A nanobody against a bacterial LysR family transcriptional regulator

The target, a LysR family regulator or one domain of it, has this sequence: MDNGDGHWENGVADLTDLNAFLQVARSQGFRQAARESGISSSALSDAVKRLEDQLGVRLFNRTTRSVLMTDAGRLLLERTAPAFAEVASALNEVKSSRGRTSG

The starting nanobody has this sequence: QVQLVESGGGLVQAGGSLRLSCAASGRISSNYRQGWFRQAPGKEREFVAVVSIDGGYTDYAHSVKGRFTISRDNAKNTVYLQMNSLKPEDTAVYYCAVVRNDIFFEPKTYWGQGTQVTVSS

This is the structural model for those sequences.
Amino acid sequence: MDNGDGHWENGVADLTDLNAFLQVARSQGFRQAARESGISSSALSDAVKRLEDQLGVRLFNRTTRSVLMTDAGRLLLERTAPAFAEVASALNEVKSSRGRTSG
Amino acid sequence: QVQLVESGGGLVQAGGSLRLSCAASGRISSNYRQGWFRQAPGKEREFVAVVSIDGGYTDYAHSVKGRFTISRDNAKNTVYLQMNSLKPEDTAVYYCAVVRNDIFFEPKTYWGQGTQVTVSS
């Protein structure tokens, strides 16, 4: 029992939804993110909404004129974007090592 | 590197139909999607439709849902956009795209040259 103290347990949004958040945050908008990612604006919006629901906070404020990040959204971007980049770097290093031989 | 060649654009009257084709050179991995974007004069390029390489996932912009159908022929490495019930507001340059959208990686999109679609009233 009790390591269920509220840390990252089952029910935290999956990496696909977090990836959608990062794309919208980096592009500063759902339409721009759709152009860059090939994911429809509605699918990106749905993924972000699922993440917001699971985290219990808004990550964006959406007005009729703009989409602005909240403080929670800015924190999430600042902490997760470098982590994703590190994983991508590691994956690329593994791929580039395939050409090495003992020789 | 992927190279994309669009065809099938042209002039059509409102209510008419066109079918766009986009042949892709080279191998496209299963984590990519193929699709169509469009850009009307004075507007930003916007998403139209996308299909996964295995054909099992499709999605459409709300403005074209029910009128456009995207499909893929894996043997020919070609994606099609069947456009029915065309309206003057569908007038745009239509761009084929191949999109890499892996978790952890920034998205990367490869674009075709575009094909003009003009819908007259």

The site has two parts. One is a largely nonpolar helical surface of the target, including Leu15, Phe84, Val87, Ala88 and Leu91, where Ile103, Phe104 and Phe105 of the binder's CDR3 loop rest. The other runs from target Arg35 to Ser40, where a helix gives way to a loop, and meets the binder's framework, CDR2 and more of CDR3.

Every structure and binding outcome here comes from computation, and none from experiment. Numbering is sequential along each chain and follows no antibody scheme. All mutations are in the binder, and each step is compared with the parent, the best design up to that point.

1. Take p.Asp102Ser with p.Ile103Met, both in CDR3. Asp102 only grazes target Asn19, while Ile103 lies against Leu15 and Thr16. Does binding drop? Yes, it is predicted to drop, and the starting design remains the parent. The variant has no reliable pose from which to read contacts, and with two mutations we cannot say which is responsible.

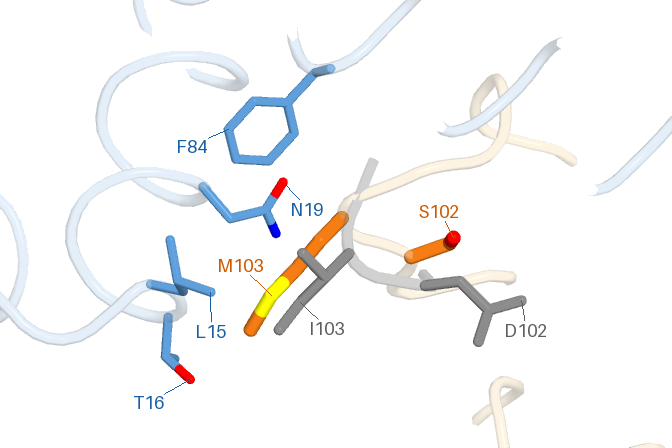
The p.Ile103Met and p.Asp102Ser mutations near target Leu15, Thr16, Asn19 and Phe84, with old side chains gray, new ones orange and target residues blue. Only one of the repeated predictions is pictured each time, with dashes for its possible hydrogen bonds; a bond that most other predictions lack is treated as absent in the text.

2. In CDR2, p.Tyr57Trp enlarges a ring that just brushes target Ala43. Does this damage binding? It does; predicted binding suffers badly, and the variant is dropped. The model cannot place it with confidence. A larger ring may be hard to accommodate in this parent, though so faint an original contact explains little.

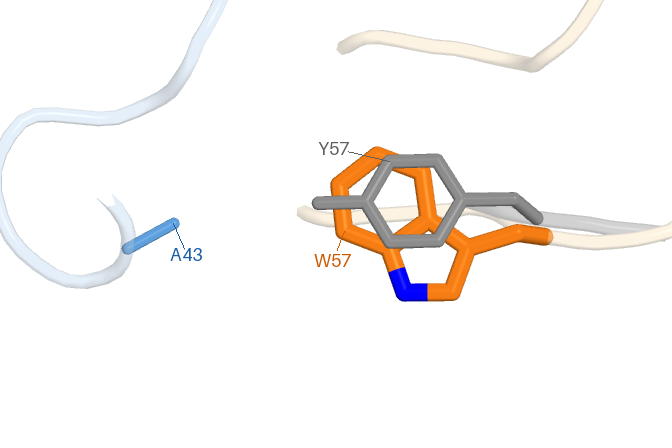
The p.Tyr57Trp variant laid onto the earlier pose, beside target Ala43.

3. Now p.Asp102Tyr accompanies p.Phe105Leu. Asp102 is at the fringe of target Asn19, and Phe105 rests on Ala88, Leu91 and Asn92. Is it true that the binder no longer matches the parent? True, it is expected to bind far less well, so neither mutation stays. No convincing complex emerges. Leucine may cover the helix less fully than a flat ring, but the loss of aspartate could matter as much.

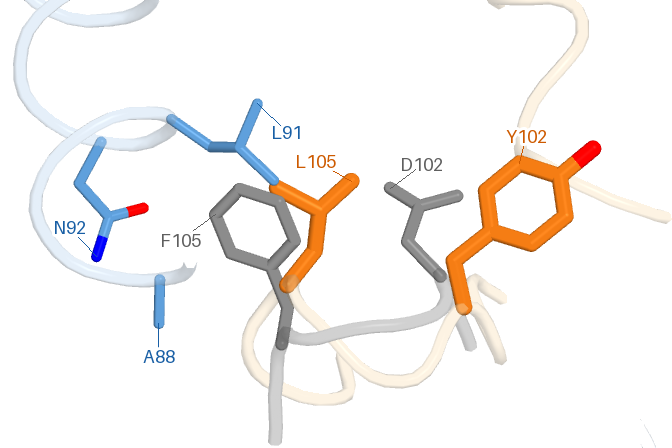
The p.Phe105Leu and p.Asp102Tyr mutations, with target Ala88, Leu91 and Asn92.

4. Consider p.Ile103Val, p.Phe104Leu and p.Phe105His together. Ile103 meets target Leu15 and Thr16; Phe104 meets Leu15, Phe84, Val87 and Ala88; and Phe105 meets Ala88, Leu91 and Asn92. How does the interaction change? In the model it is greatly diminished, and the parent stands. The pose is uncertain. Two side chains shrink and the third becomes polar, which plausibly leaves the target's nonpolar surface poorly covered.

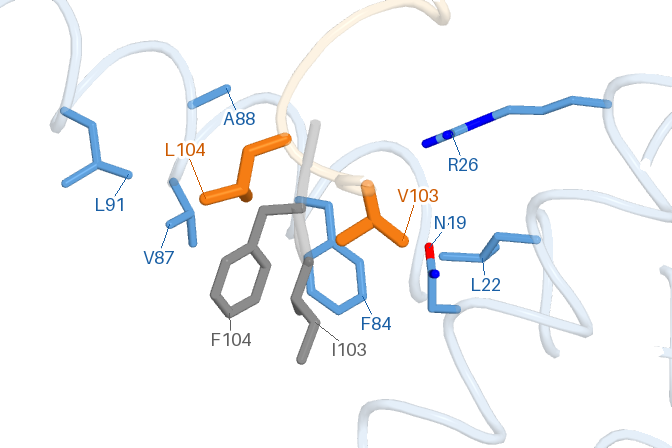
The p.Phe104Leu and p.Ile103Val mutations, with target residues including Asn19, Phe84, Val87, Ala88 and Leu91.

5. Here p.Asp102Ser comes alone, removing a negative charge that scarcely reaches target Asn19. Does it make a weaker binder? Yes, much weaker by prediction, with no dependable pose, and Asp102 stays. The contacts do not account for this. Aspartate often braces a loop by hydrogen bonding to nearby backbone, so it may help present the three nonpolar residues that follow it.

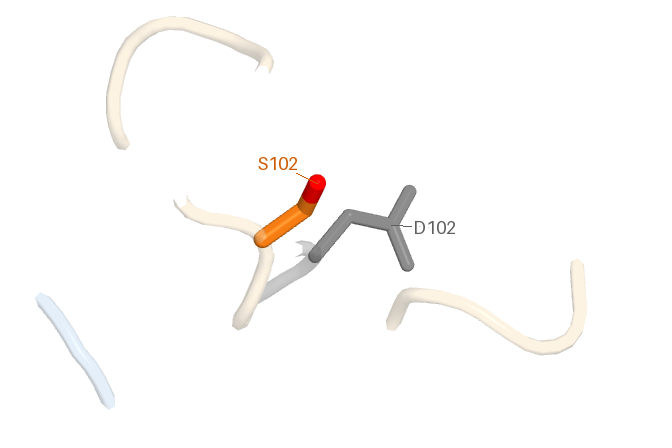
The p.Asp102Ser mutation, with no target residue close enough to be drawn.

6. Next, p.Ile103Val removes one carbon from the side chain lying on target Leu15 and Thr16. How would that change the interaction? The calculation says it would weaken it, so isoleucine is retained. The variant's placement is unresolved, but valine may simply be too short to fill this spot.

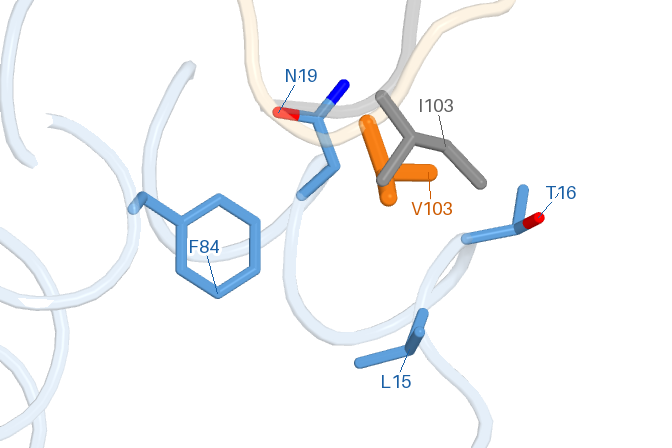
The p.Ile103Val mutation, with target Leu15, Thr16, Asn19 and Phe84.

7. We combine p.Val50Ile and p.Tyr57Phe in CDR2 with p.Phe105Leu. Val50 and Tyr57 lightly touch target Gly38 and Ala43, respectively, and Phe105 covers Ala88, Leu91 and Asn92. Does binding fall? Yes, computed binding falls steeply, and the parent is unchanged. There is no trustworthy pose. Leu105 is shared with step 3, which casts suspicion on it, although it has company both times.

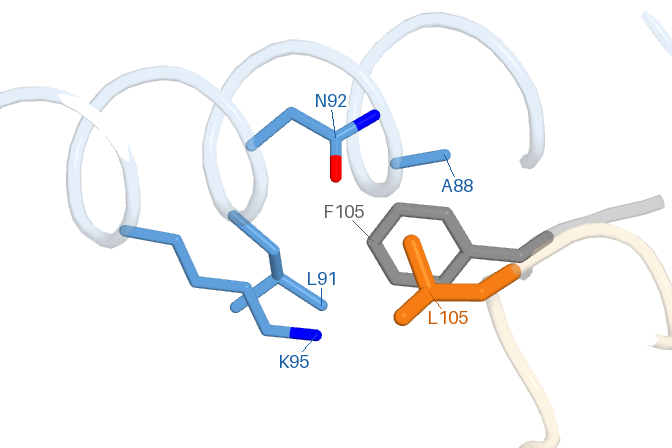
The p.Phe105Leu mutation, with target Ala88, Leu91, Asn92 and Lys95.

8. With p.Phe104Tyr, a hydroxyl is added to the ring that sits among target Leu15, Phe84, Val87 and Ala88. Is binding harmed? It is; the predicted loss is large, and Phe104 stays. The model settles on no clear arrangement. A buried hydroxyl needs both room and a hydrogen-bond partner, and these nonpolar side chains probably offer neither.

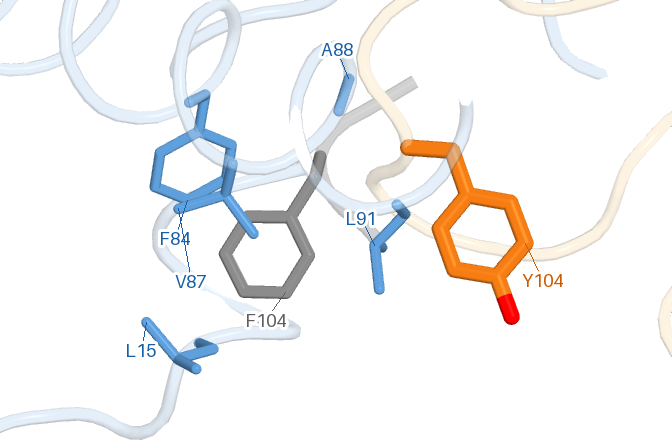
The p.Phe104Tyr variant laid onto the earlier pose, with target Leu15, Phe84, Val87, Ala88 and Leu91.

9. In CDR3, p.Arg100Glu reverses the charge of a residue with no consistent target contact. True or false: the binder now binds less well than the parent? False; it is predicted to bind better, and this variant becomes the parent. Glu100 has no lasting contact either, and binder Phe104 loses its contact with target Leu15, so the contacts leave the gain unexplained. Longer-range electrostatics or a change in the loop's preferred shape could be involved.

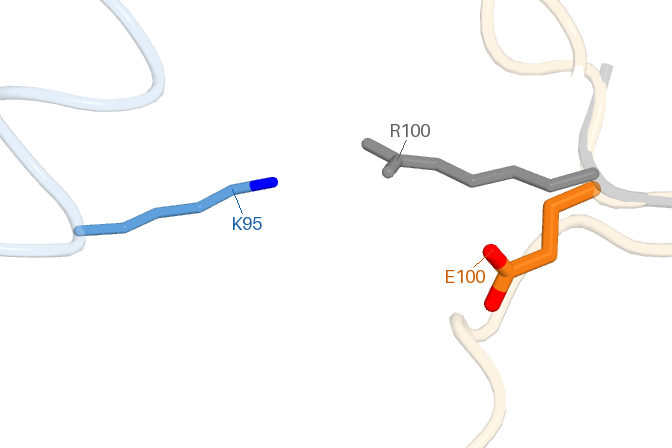
The p.Arg100Glu mutation, with target Lys95.

10. Take p.Tyr57Trp, p.Asp59Ile and p.Phe104Leu. Tyr57 skims target Ala43, Asp59 in CDR2 hydrogen bonds to Ser40, and Phe104 presses on Phe84, Val87 and Ala88. What happens to the interaction? It is sharply diminished in the prediction, and all three are discarded. No credible pose is found. Isoleucine cannot make aspartate's side-chain hydrogen bond and leucine offers less surface than phenylalanine, so both parts of the site may suffer.

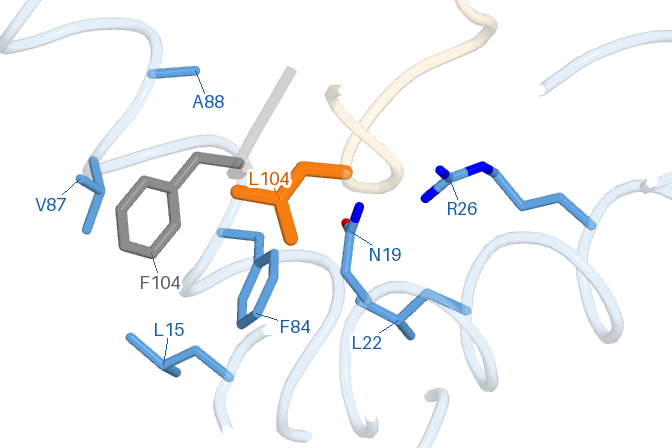
The p.Phe104Leu variant laid onto the earlier pose, with target residues including Leu15, Phe84, Val87 and Ala88.

11. Now p.Tyr57Trp is paired with p.Phe105Gly. Tyr57 has its marginal contact with target Ala43, and Phe105 lies across Ala88, Leu91 and Asn92. Is this a weaker binder? Yes, it is expected to be far weaker, so we keep the parent. The complex is too uncertain to inspect. Glycine removes the whole side chain and loosens the backbone, a likely cost, but its effect cannot be separated from the tryptophan's.

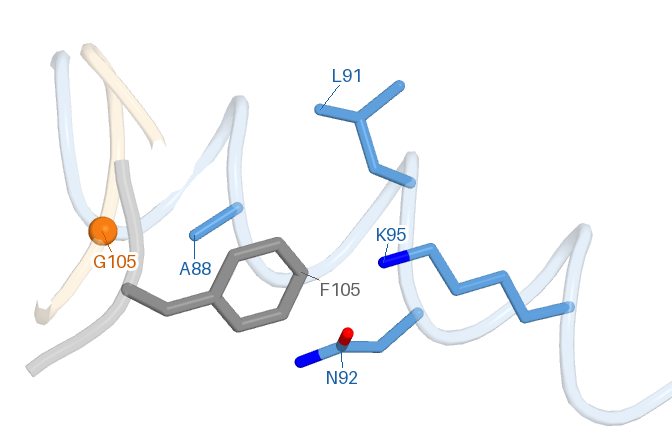
The p.Phe105Gly mutation, with target Ala88, Leu91, Asn92 and Lys95.

12. This time p.Tyr57Trp comes with p.Arg33Pro in CDR1. Arg33 barely reaches target Gly38 and Ile39, and Tyr57 is similarly loose on Ala43. How would the pair change the interaction? It would strengthen it, according to the model, and both mutations pass into a new parent. The pose shifts, putting Pro33 against target Ser37 and Gly38, and Trp57 against Ala34, Arg35 and Ser40. Target Arg35 gives up its packing with binder Phe37 and its salt bridge with Glu44, and meets Phe47 and Val50 instead. Binder Phe47 leaves target Ser40, while Asp59 gains a salt bridge with target Arg31. A compact proline may allow an approach in which the broad tryptophan ring finds a surface to cover. Since tryptophan alone fares badly in step 2, its value seems to depend on context, which here includes Glu100 as well as Pro33.

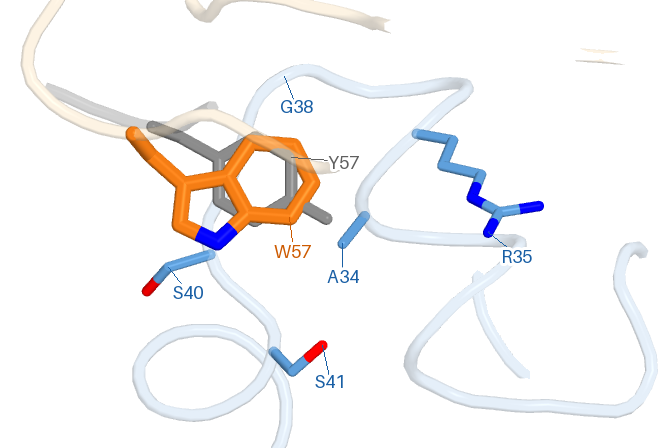
The p.Tyr57Trp mutation with the old binder laid onto the new pose, near target Ala34, Arg35, Gly38, Ser40 and Ser41.

13. Consider p.Ser52Glu in CDR2 with p.Phe105Met. Ser52 now sits against target Gly38, and Phe105 remains on Ala88, Leu91 and Asn92. Does binding decline? Yes, a large decline is predicted, and neither is adopted. The variant lacks a well-defined pose. Glutamate may be too long and charged for a close approach to glycine, and flexible methionine may be a poor substitute for a ring.

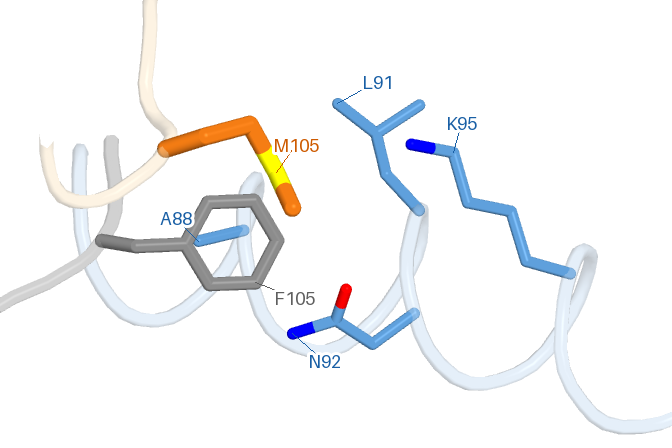
The p.Phe105Met mutation, with target Ala88, Leu91, Asn92 and Lys95.

14. In CDR3, p.Val99Ile adds one carbon to a side chain resting on target Glu36. Does binding suffer? It doesn't; predicted binding is about the same, and the parent keeps its place. Ile99 also rests on Glu36, while binder Trp57 loses contact with target Arg35. The position appears to tolerate the extra carbon without profiting from it.

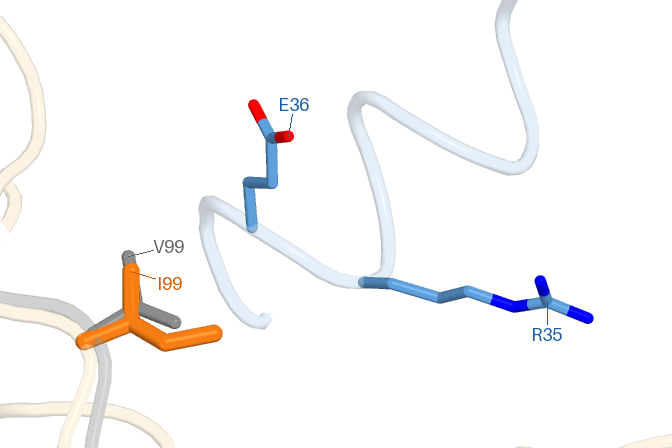
The p.Val99Ile mutation, with target Arg35 and Glu36.

15. Next come p.Pro33Arg, p.Val99Trp and p.Asn101Gly. Pro33 touches target Ser37 and Gly38, Val99 touches Glu36, and Asn101 in CDR3 hydrogen bonds to Gln23 and the backbone of Glu36. Is it true that this binder falls short of the parent? True, it is modelled as binding much less well, and it is set aside. Its docking is unclear. Two bulky side chains may crowd the end of the target's helix just as asparagine's hydrogen bonding is lost, but no one mutation can be blamed.

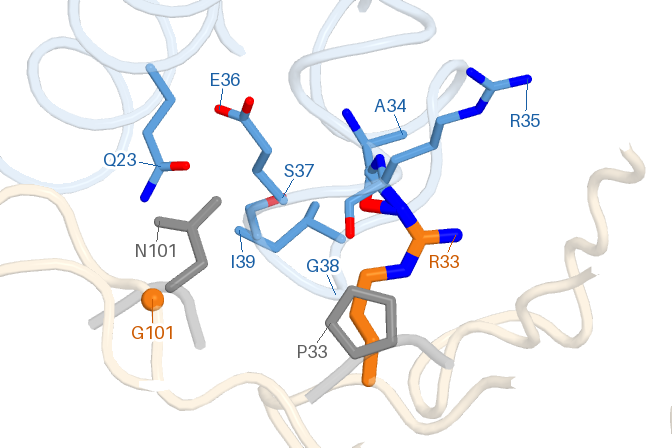
The p.Pro33Arg and p.Asn101Gly mutations, with target Gln23 and Ala34 through Ile39.

16. Take p.Val99Ile, p.Ile103Met and p.Thr109Lys, all in CDR3. In this parent, Val99 contacts target Glu36, Ile103 contacts Leu15 and Asn19, and Thr109 has no stable partner. How is the interaction altered? It is predicted to be enhanced, and all three are carried forward. Ile99 now lies on target Ser37, Met103 spans Leu15, Thr16 and Asn19, and Lys109 forms a salt bridge with Glu36. Elsewhere, binder Trp57 gains target Ile39, and binder Tyr60 makes a backbone hydrogen bond with Arg35. On the other hand, binder Val50 and Trp57 lose Arg35, Pro33 loses Ser37, and binder Lys65 comes near the like-charged target Arg31. Because Ile99 alone makes little difference, the new charge pair and methionine's longer reach are plausible contributors, though neither is tested alone.

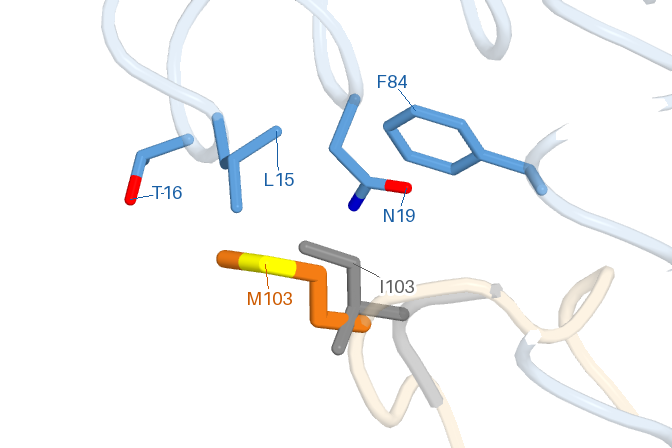
The p.Ile103Met mutation, with target Leu15, Thr16, Asn19 and Phe84.

The best design overall is that of step 16, carrying p.Arg33Pro, p.Tyr57Trp, p.Val99Ile, p.Arg100Glu, p.Ile103Met and p.Thr109Lys. It is predicted to bind far better than the starting nanobody, with moderate confidence in the modelled interface.

Its sequence is: QVQLVESGGGLVQAGGSLRLSCAASGRISSNYPQGWFRQAPGKEREFVAVVSIDGGWTDYAHSVKGRFTISRDNAKNTVYLQMNSLKPEDTAVYYCAVIENDMFFEPKKYWGQGTQVTVSS

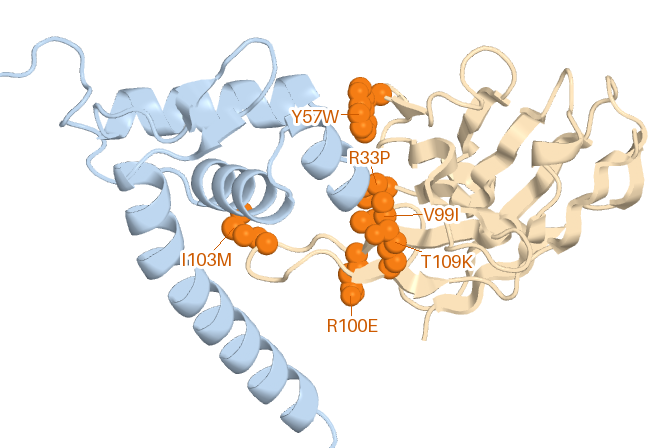
The whole final complex, with the target pale blue, the binder pale orange and side chains that differ from the start shown as orange spheres.

What, then, does this target want? On its nonpolar helical surface, the predictions favor phenylalanine at binder position 104, against target Phe84, Val87 and Ala88, and at 105, against Ala88, Leu91 and Asn92. Every variant replacing either ring fares far worse, although only p.Phe104Tyr is tested alone. Position 103 appears to need a nonpolar side chain longer than valine for target Leu15, Thr16 and Asn19.

Around the target's loop, the favored design pairs a compact Pro33 on target Gly38 with a broad Trp57 over Ala34 and Gly38 through Ser40. A modest branched side chain at 99 and a hydrogen-bonding Asn101 meet target Ser37. Opposite charges complete the interface: binder Asp59 with target Arg31 and Arg35, Glu106 with Arg26, and Lys109 with Glu36. The predictions also favor Glu100 and Asp102, for reasons that contacts do not reveal.

They argue against a hydroxyl on the ring at 104, valine at 103, serine at 102 and tryptophan at 57 without its accompanying changes. Less firmly, since these changes come only in groups, they discourage smaller or polar residues at 105, great bulk at 99, glutamate at 52 and the removal of Asp59 or Asn101.